# Substitutions in a minibinder against 2-amino-4-hydroxy-6-hydroxymethyldihydropteridine diphosphokinase

The target was 2-amino-4-hydroxy-6-hydroxymethyldihydropteridine diphosphokinase from Moraxellaceae.

Target sequence: MSAIVTVFALAISSNQNREHWTRYAVQQLETLGKCQFSKTYQIPCRQGKGADYYNLAVLLQTHLSFEQLDAFLKQLEKQAGRIRPSHHIPLDMDIVAHGESLNLLQPVASRLPLPFDAVKPLSELWPECPSADVTMPYQIINQ

Starting binder sequence: MTWTKKSIQAEGNRAIRRAKKDKDVEGGREDAKLLKKNLKKAVKDSENKEELNEKIDEVIEKLDEVIDELEQ

The predicted pose of the binder on its target:
Amino acid sequence: MSAIVTVFALAISSNQNREHWTRYAVQQLETLGKCQFSKTYQIPCRQGKGADYYNLAVLLQTHLSFEQLDAFLKQLEKQAGRIRPSHHIPLDMDIVAHGESLNLLQPVASRLPLPFDAVKPLSELWPECPSADVTMPYQIINQ
Amino acid sequence: MTWTKKSIQAEGNRAIRRAKKDKDVEGGREDAKLLKKNLKKAVKDSENKEELNEKIDEVIEKLDEVIDELEQ
Repeated sequence: MSAIVTVFALAISSNQNREHWTRYAVQQLETLGKCQFSKTYQIPCRQGKGADYYNLAVLLQTHLSFEQLDAFLKQLEKQAGRIRPSHHIPLDMDIVAHGESLNLLQPVASRLPLPFDAVKPLSELWPECPSADVTMPYQIINQ
Repeated sequence: MTWTKKSIQAEGNRAIRRAKKDKDVEGGREDAKLLKKNLKKAVKDSENKEELNEKIDEVIEKLDEVIDELEQ
């Protein structure tokens, strides 16, 4: 269908078995195309109830459509599972922006406004990433 | 963490996305109740508490609407 390459900006977060699931997500994304990864940031849960998150961002160049990539990400989330209470997150992966090139990335409207835990890693890869109006403490995780 | 209308909206958007992904009405209702409780507690000592509570109610109402659509 398409020889066209689309650039996607993705946000990955996990606060349950977080080293395992973020590594798994990275490995799976590398099968889809050319990836650039941010550092991994450890950031407190915004609501203050759950464990600290590992957060990282990805620029992915792929031939997949938005819908195909979204379905792939949802399948990975399903493999990691859902845990109750809902502040335990094994894996969340979301498309934040997409476009023909890095310079032309457009945010997905339903993702706006972006929280700090998405902005911090995304801004490392995406110069025009929208800013967050609230900051949070973080640690950089060497993985 | 300092809460603002934008950060409350971001939290609500996340809850909506999760509800749509999970398609679990009972779980979604429980999540909405817990989110409301947690956010109201988080802002209770804020200088602009009334404004933030209004935003919280708005976000929870939208989340409940999304869950209603799943139940249909």

All structures were predicted, and every binding outcome was computed from their interfaces rather than measured.

## Step 1. Lys6→Ser

Lys6, in the binder's first helix, rested against target Pro113 and Asp133. Substitution with serine was predicted to boost binding, and the variant became the parent. Ser6 only grazed those residues, so the contacts did not explain the gain.

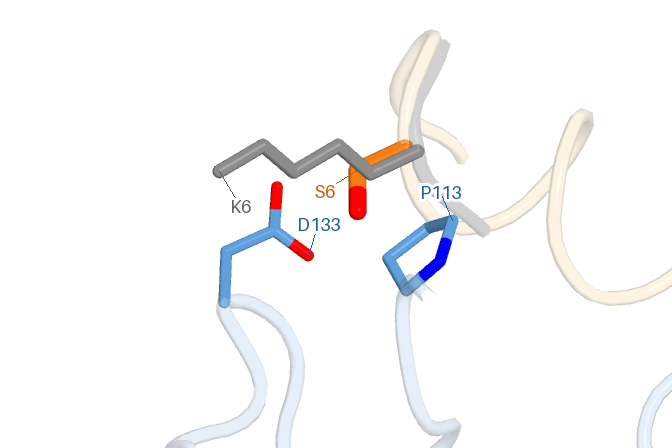
Lys6→Ser beside Pro113 and Asp133, with the old side chain gray, the new one orange and target residues blue. The close-ups each come from a single predicted structure, whose polar contacts are dashed; the description keeps to bonds found in a majority of the models.

## Step 2. Gly28→Lys

Gly28, in the binder's second helix, lightly brushed target Arg84. Lysine here was predicted to diminish binding greatly, and the parent was kept. Lys28 found no stable partner, the binder shifted, and its N-terminal loop lost packing against target Arg46, Asp133 and Val134. A long, positive side chain was probably hard to accommodate near Arg84.

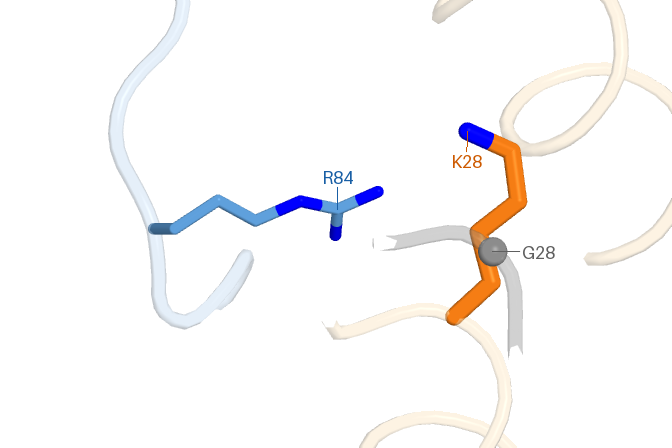
Gly28→Lys with target Arg84.

## Step 3. Arg14→Leu + Arg17→Met

In the first helix, Arg14 hydrogen-bonded to target Tyr53 and lay near the like-charged Arg46. Binder Arg17 formed a salt bridge with target Asp94 and packed against Arg111. The pair of substitutions was predicted to diminish binding sharply and was discarded. The variant could not be placed reliably on the target. Hydrophobic side chains could replace neither the hydrogen bond nor the salt bridge, although the individual effects were not separated.

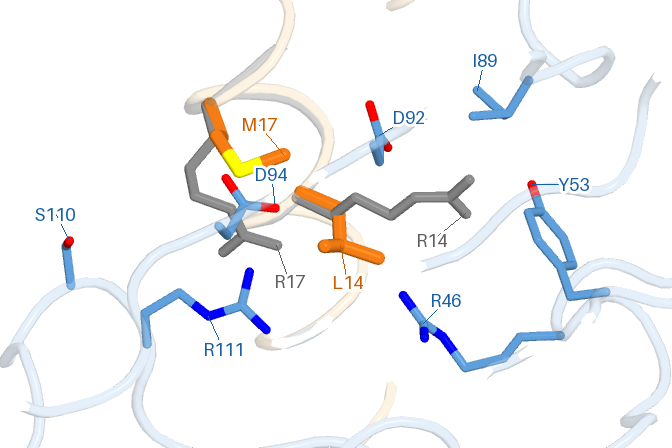
Arg14→Leu + Arg17→Met overlaid on the parent's pose, with target Arg46, Tyr53, Asp94 and Arg111.

## Step 4. Arg14→Glu

This substitution reversed the charge of the binder residue that bonded to target Tyr53 near Arg46. It was predicted to diminish binding greatly, leaving the parent in place. Glu14 lost the hydrogen bond and sat close to target Asp92, which probably repelled it. A new salt bridge from binder Arg17 to Asp92 did not compensate.

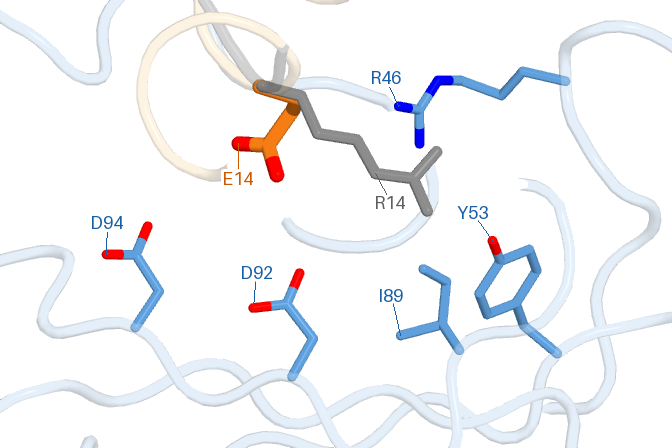
Arg14→Glu with target Arg46, Tyr53, Asp92 and Asp94.

## Step 5. Asp31→Glu + Leu35→Lys

In the second helix, Asp31 formed a salt bridge with target Arg84 and a hydrogen bond with Ser86, while binder Leu35 skimmed target Gln47. Together, the substitutions were predicted to diminish binding severely, and neither was kept. No reliable binding mode emerged. Glutamate preserved the negative charge whereas lysine added a positive one, but this variant alone could not show which mattered.

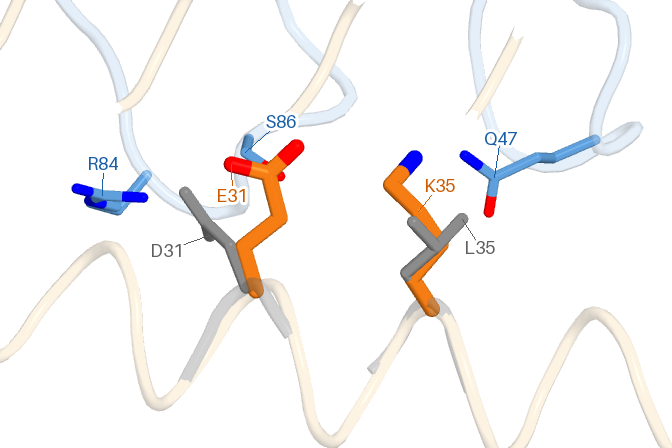
Asp31→Glu + Leu35→Lys overlaid on the parent's pose, with target Gln47, Arg84 and Ser86.

## Step 6. Arg14→Met

Methionine, long but uncharged, replaced the binder arginine that bonded to target Tyr53. Binding was predicted to diminish greatly, so Arg14 stayed. The model could not settle on a placement. Because both neutral and acidic replacements had fared poorly, arginine's charge or hydrogen bonding probably mattered more than length alone.

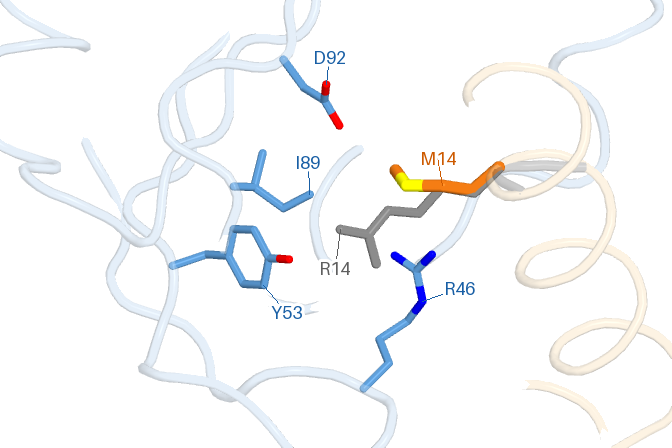
Arg14→Met overlaid on the parent's pose, with target Arg46, Tyr53 and Asp92.

## Step 7. Asp31→Gln

A neutral amide replaced the binder carboxylate that engaged target Arg84 and Ser86. This was predicted to diminish binding steeply and was dropped. The variant's position on the target was uncertain. Glutamine could still form hydrogen bonds, which suggested that this arginine-bearing loop favored a negative charge.

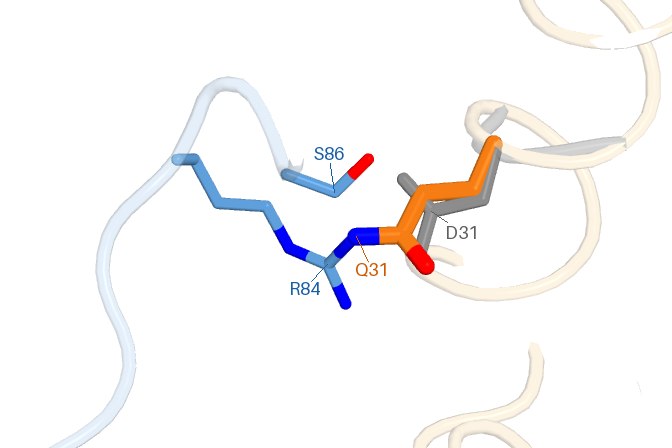
Asp31→Gln overlaid on the parent's pose, with target Arg84 and Ser86.

## Step 8. Lys21→Arg + Asp31→Glu

Lys21, in the first helix, formed salt bridges with target Glu77 and Asp94, and binder Asp31 engaged target Arg84 and Ser86. The combination was predicted to boost binding, and both substitutions entered the parent.

Arg21 formed salt bridges with target Asp70 and Glu77, packed against Lys74 and Glu77, and hydrogen-bonded to the Met93 backbone. Its own backbone also bonded to Lys74. Binder Glu31 gave up the salt bridge and bonded to the target's Ser86 backbone. Elsewhere, binder Arg14 now lay against target Pro115, and binder Glu11 lost its bonds to target Arg46 and Gln47.

Arginine's broad guanidinium group plausibly suited the acidic patch, although neither substitution was tested alone. The tolerance of Glu31 here also cast suspicion on Lys35 in step 5.

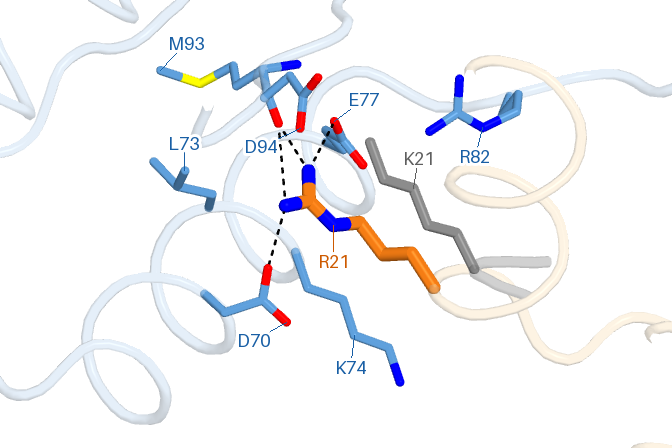
Lys21→Arg with target Asp70, Lys74, Glu77, Met93 and Asp94.

## Step 9. Ala10→Gly + Asn38→Gln

Binder Ala10 packed against target Pro115. Asn38, in the second helix, hydrogen-bonded to target Gln47 and rested against Lys49. These substitutions were predicted to diminish binding greatly, and the parent stood. No dependable complex was modelled. Glycine may have removed packing and loosened the first helix, or the longer amide may have fitted poorly at Gln47.

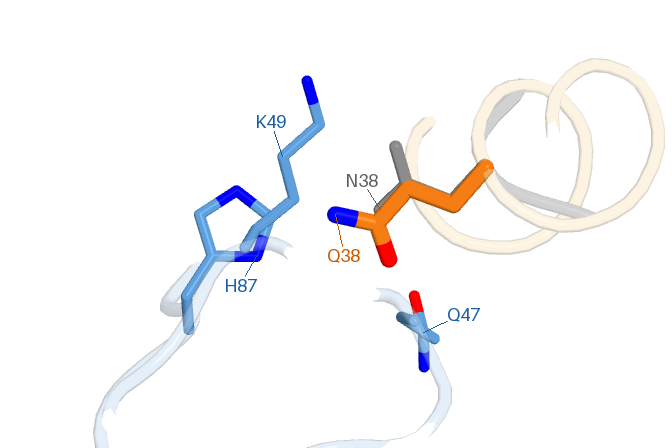
Asn38→Gln overlaid on the parent's pose, with target Gln47, Lys49 and His87.

## Step 10. Arg14→Tyr

In the current parent, Arg14 packed against target Pro115 and formed a salt bridge with Asp117. With tyrosine, binding was predicted to diminish sharply, and arginine was retained. Tyr14 kept the proline contact but lost the salt bridge. As with the earlier replacements, the missing positive charge was a likely cause, since this position lay among target aspartates.

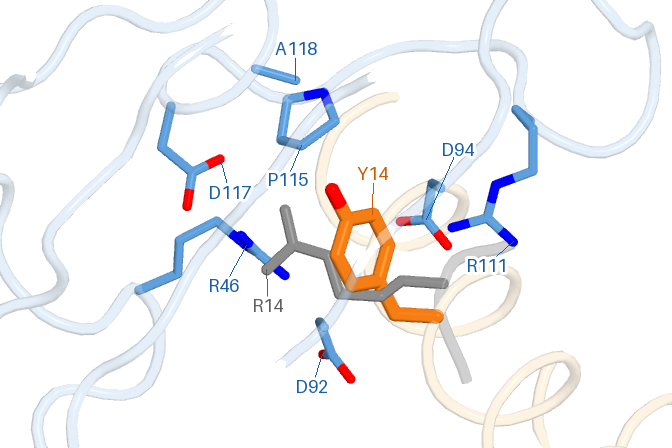
Arg14→Tyr with target Asp92, Asp94, Pro115 and Asp117.

## Step 11. Arg18→Gln + Glu30→Tyr

Arg18, in the first helix, formed a salt bridge with target Asp92 despite the nearby Arg82. Glu30, in the second helix, only brushed target Arg84. The double substitution was predicted to diminish binding greatly and was not adopted. Gln18 made only glancing contacts, while Tyr30 packed against target Pro85. The new packing probably could not offset the lost salt bridge, though removing an acid near Arg84 may also have contributed.

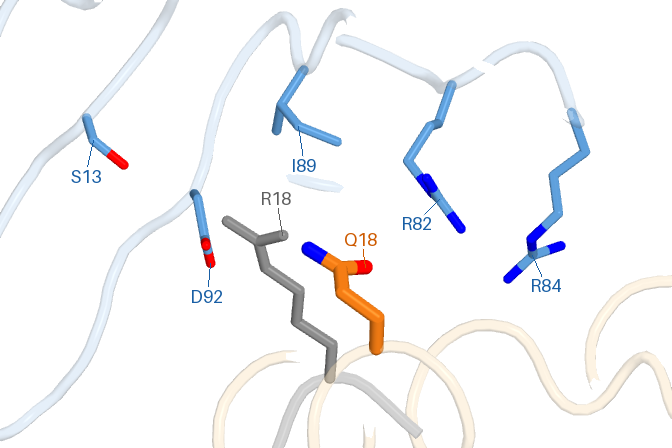
Arg18→Gln with target Arg82, Arg84, Ile89 and Asp92.

## Step 12. Arg17→Glu + Leu34→Phe

Binder Arg17 bridged target Asp92 and Asp94 and lay against Arg111. Leu34, in the second helix, packed against target Pro85 and His87. The variant was predicted to diminish binding and did not replace the parent. Glu17 lost the salt bridges but stayed against Arg111 and hydrogen-bonded to target Ser110. Phe34 extended its packing to target Ser86. These contacts may have cushioned the loss of the aspartate pairing.

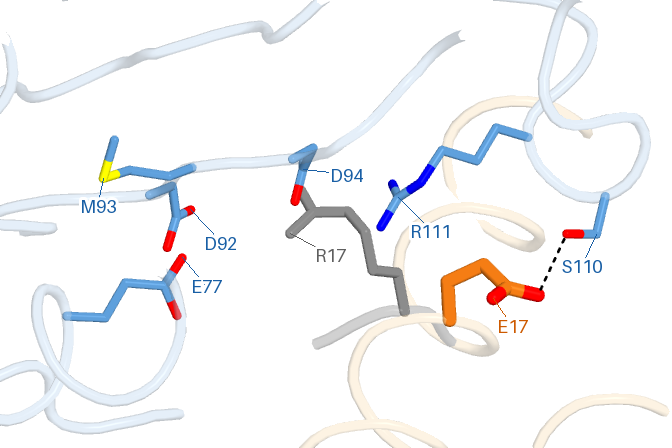
Arg17→Glu with target Asp92, Asp94, Ser110 and Arg111.

## Step 13. Asn13→Gln + Glu31→Asp

Asn13, in the first helix, hydrogen-bonded to the target backbone at Ser110 and Leu112, and binder Glu31 did so at Ser86. Exchanging both was predicted to diminish binding severely, so the parent remained. Gln13 scarcely touched its former partners, whereas Asp31 formed salt bridges with target Arg82 and Arg84 and bonded to Ser86. Because aspartate had served in earlier parents, the likelier cause was that glutamine was too long for the backbone hydrogen bonds.

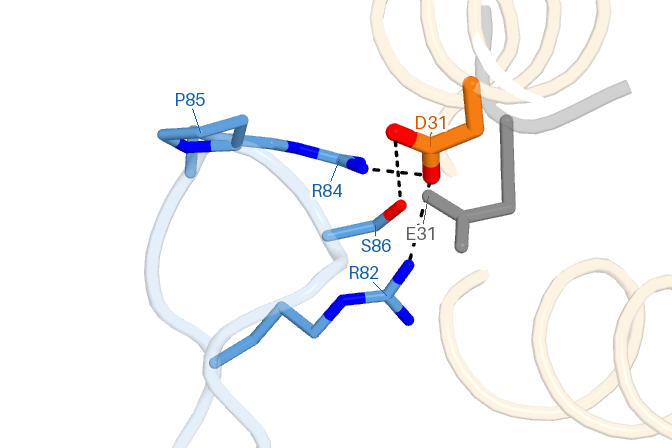
Glu31→Asp with target Arg82, Arg84, Pro85 and Ser86.

## Step 14. Met1→Gln + Glu11→Asp

The binder's N-terminal Met1 packed against target Arg46 and Met136, while binder Glu11 lay near the like-charged target Asp117. This pair was predicted to diminish binding and was set aside. Gln1 traded its packing for a hydrogen bond to the Arg46 backbone, and Asp11 only grazed target Arg46 and Gln47. Binder Glu31 also lost its bond to target Ser86. The lost contacts may have outweighed any relief of repulsion.

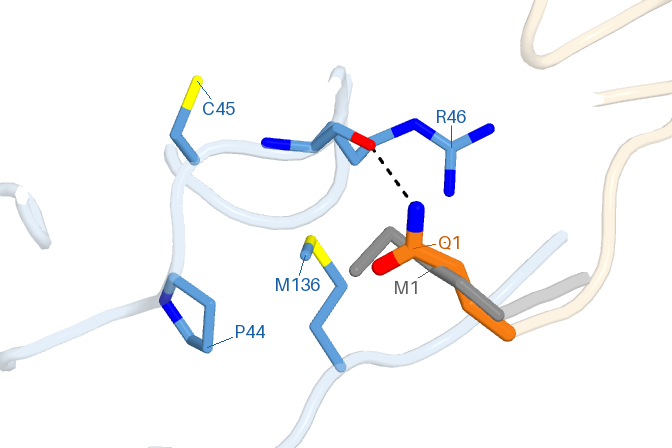
Met1→Gln with target Pro44, Cys45, Arg46 and Met136.

## Step 15. Arg17→Phe

An aromatic ring replaced the binder arginine that paired with target Asp92 and Asp94. This single substitution was predicted to diminish binding greatly and was not carried forward. Phe17 still packed against target Arg111 but could not form salt bridges. Together with the methionine and glutamate variants, this suggested that pairing with the aspartates was the main contribution of Arg17.

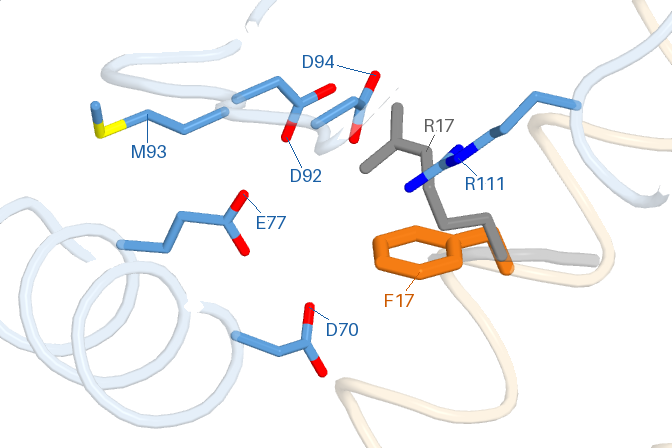
Arg17→Phe with target Asp92, Asp94 and Arg111.

## Step 16. Ala19→Leu + Leu35→Tyr

Ala19, in the first helix, had no persistent target contact, and binder Leu35 skimmed target Gln47. Enlarging both was predicted to diminish binding steeply, and the parent was unchanged. The variant could not be positioned reliably. The parent's contacts offered no explanation, although extra bulk may have disturbed the binder's own helix packing.

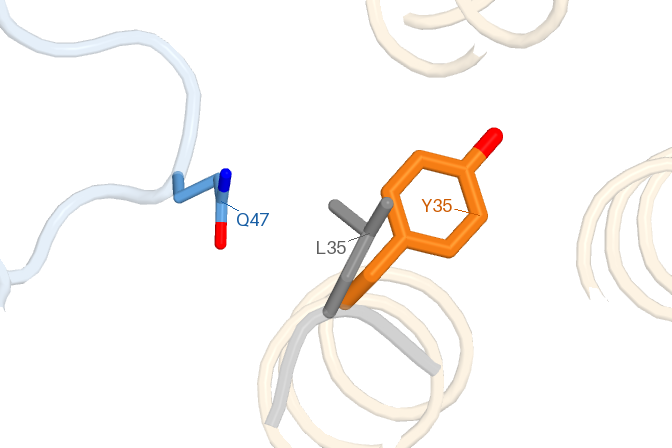
Leu35→Tyr overlaid on the parent's pose, with target Gln47.

## Step 17. Glu31→Arg

Binder Glu31 hydrogen-bonded to the backbone of target Ser86. Reversing its charge was predicted to diminish binding greatly, and glutamate was kept. No trustworthy placement resulted. Repulsion from target Arg84 was plausible, and the earlier result with glutamine likewise pointed to a preference for an acid.

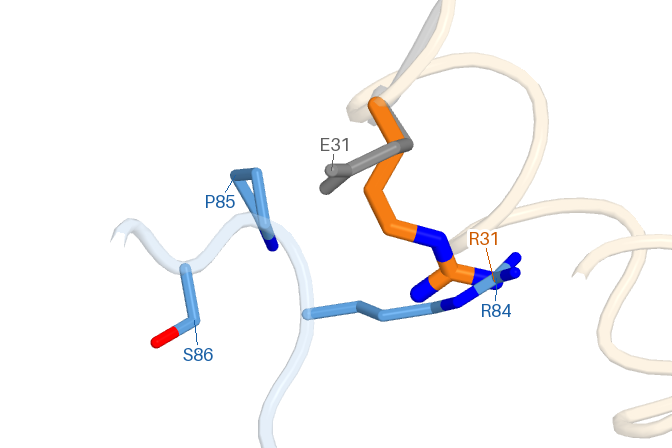
Glu31→Arg overlaid on the parent's pose, with target Arg84, Pro85 and Ser86.

## Final design and preferences of the target

The best design came from step 8 and carried Lys6→Ser + Lys21→Arg + Asp31→Glu. Its interface was modelled with confidence, and the substitutions together were predicted to boost binding greatly over the starting design.

Final binder sequence: MTWTKSSIQAEGNRAIRRAKRDKDVEGGREEAKLLKKNLKKAVKDSENKEELNEKIDEVIEKLDEVIDELEQ

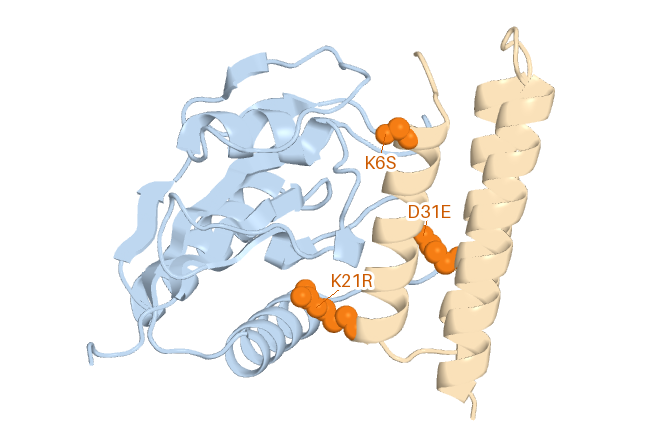
The final complex, with the target pale blue, the binder pale orange and side chains that differ from the start shown as orange spheres.

The predictions favored a row of arginines on the binder's first helix, facing the target's acidic residues. Arg14 paired with Asp117, Arg17 with Asp92 and Asp94, Arg18 with Asp92, and Arg21 with Asp70 and Glu77. The evidence was firmest at positions 14 and 17, where single substitutions were tested. On the second helix, the predictions favored an acid at position 31, facing the target loop that carries Arg84 and Ser86.

Serine was preferred to lysine at binder position 6. Paired substitutions gave more tentative support for keeping the short amides Asn13 and Asn38, which bonded to the target's Ser110 and Leu112 backbone and to Gln47, respectively. The same held for the nonpolar packing of binder Met1 and Ala10.

The predictions disfavored neutral or acidic replacements for the arginines at 14, 17 and 18, glutamine or arginine at 31, and lysine at 28. Variants that altered Leu35 also fared poorly, so a residue with little target contact was not necessarily free to change.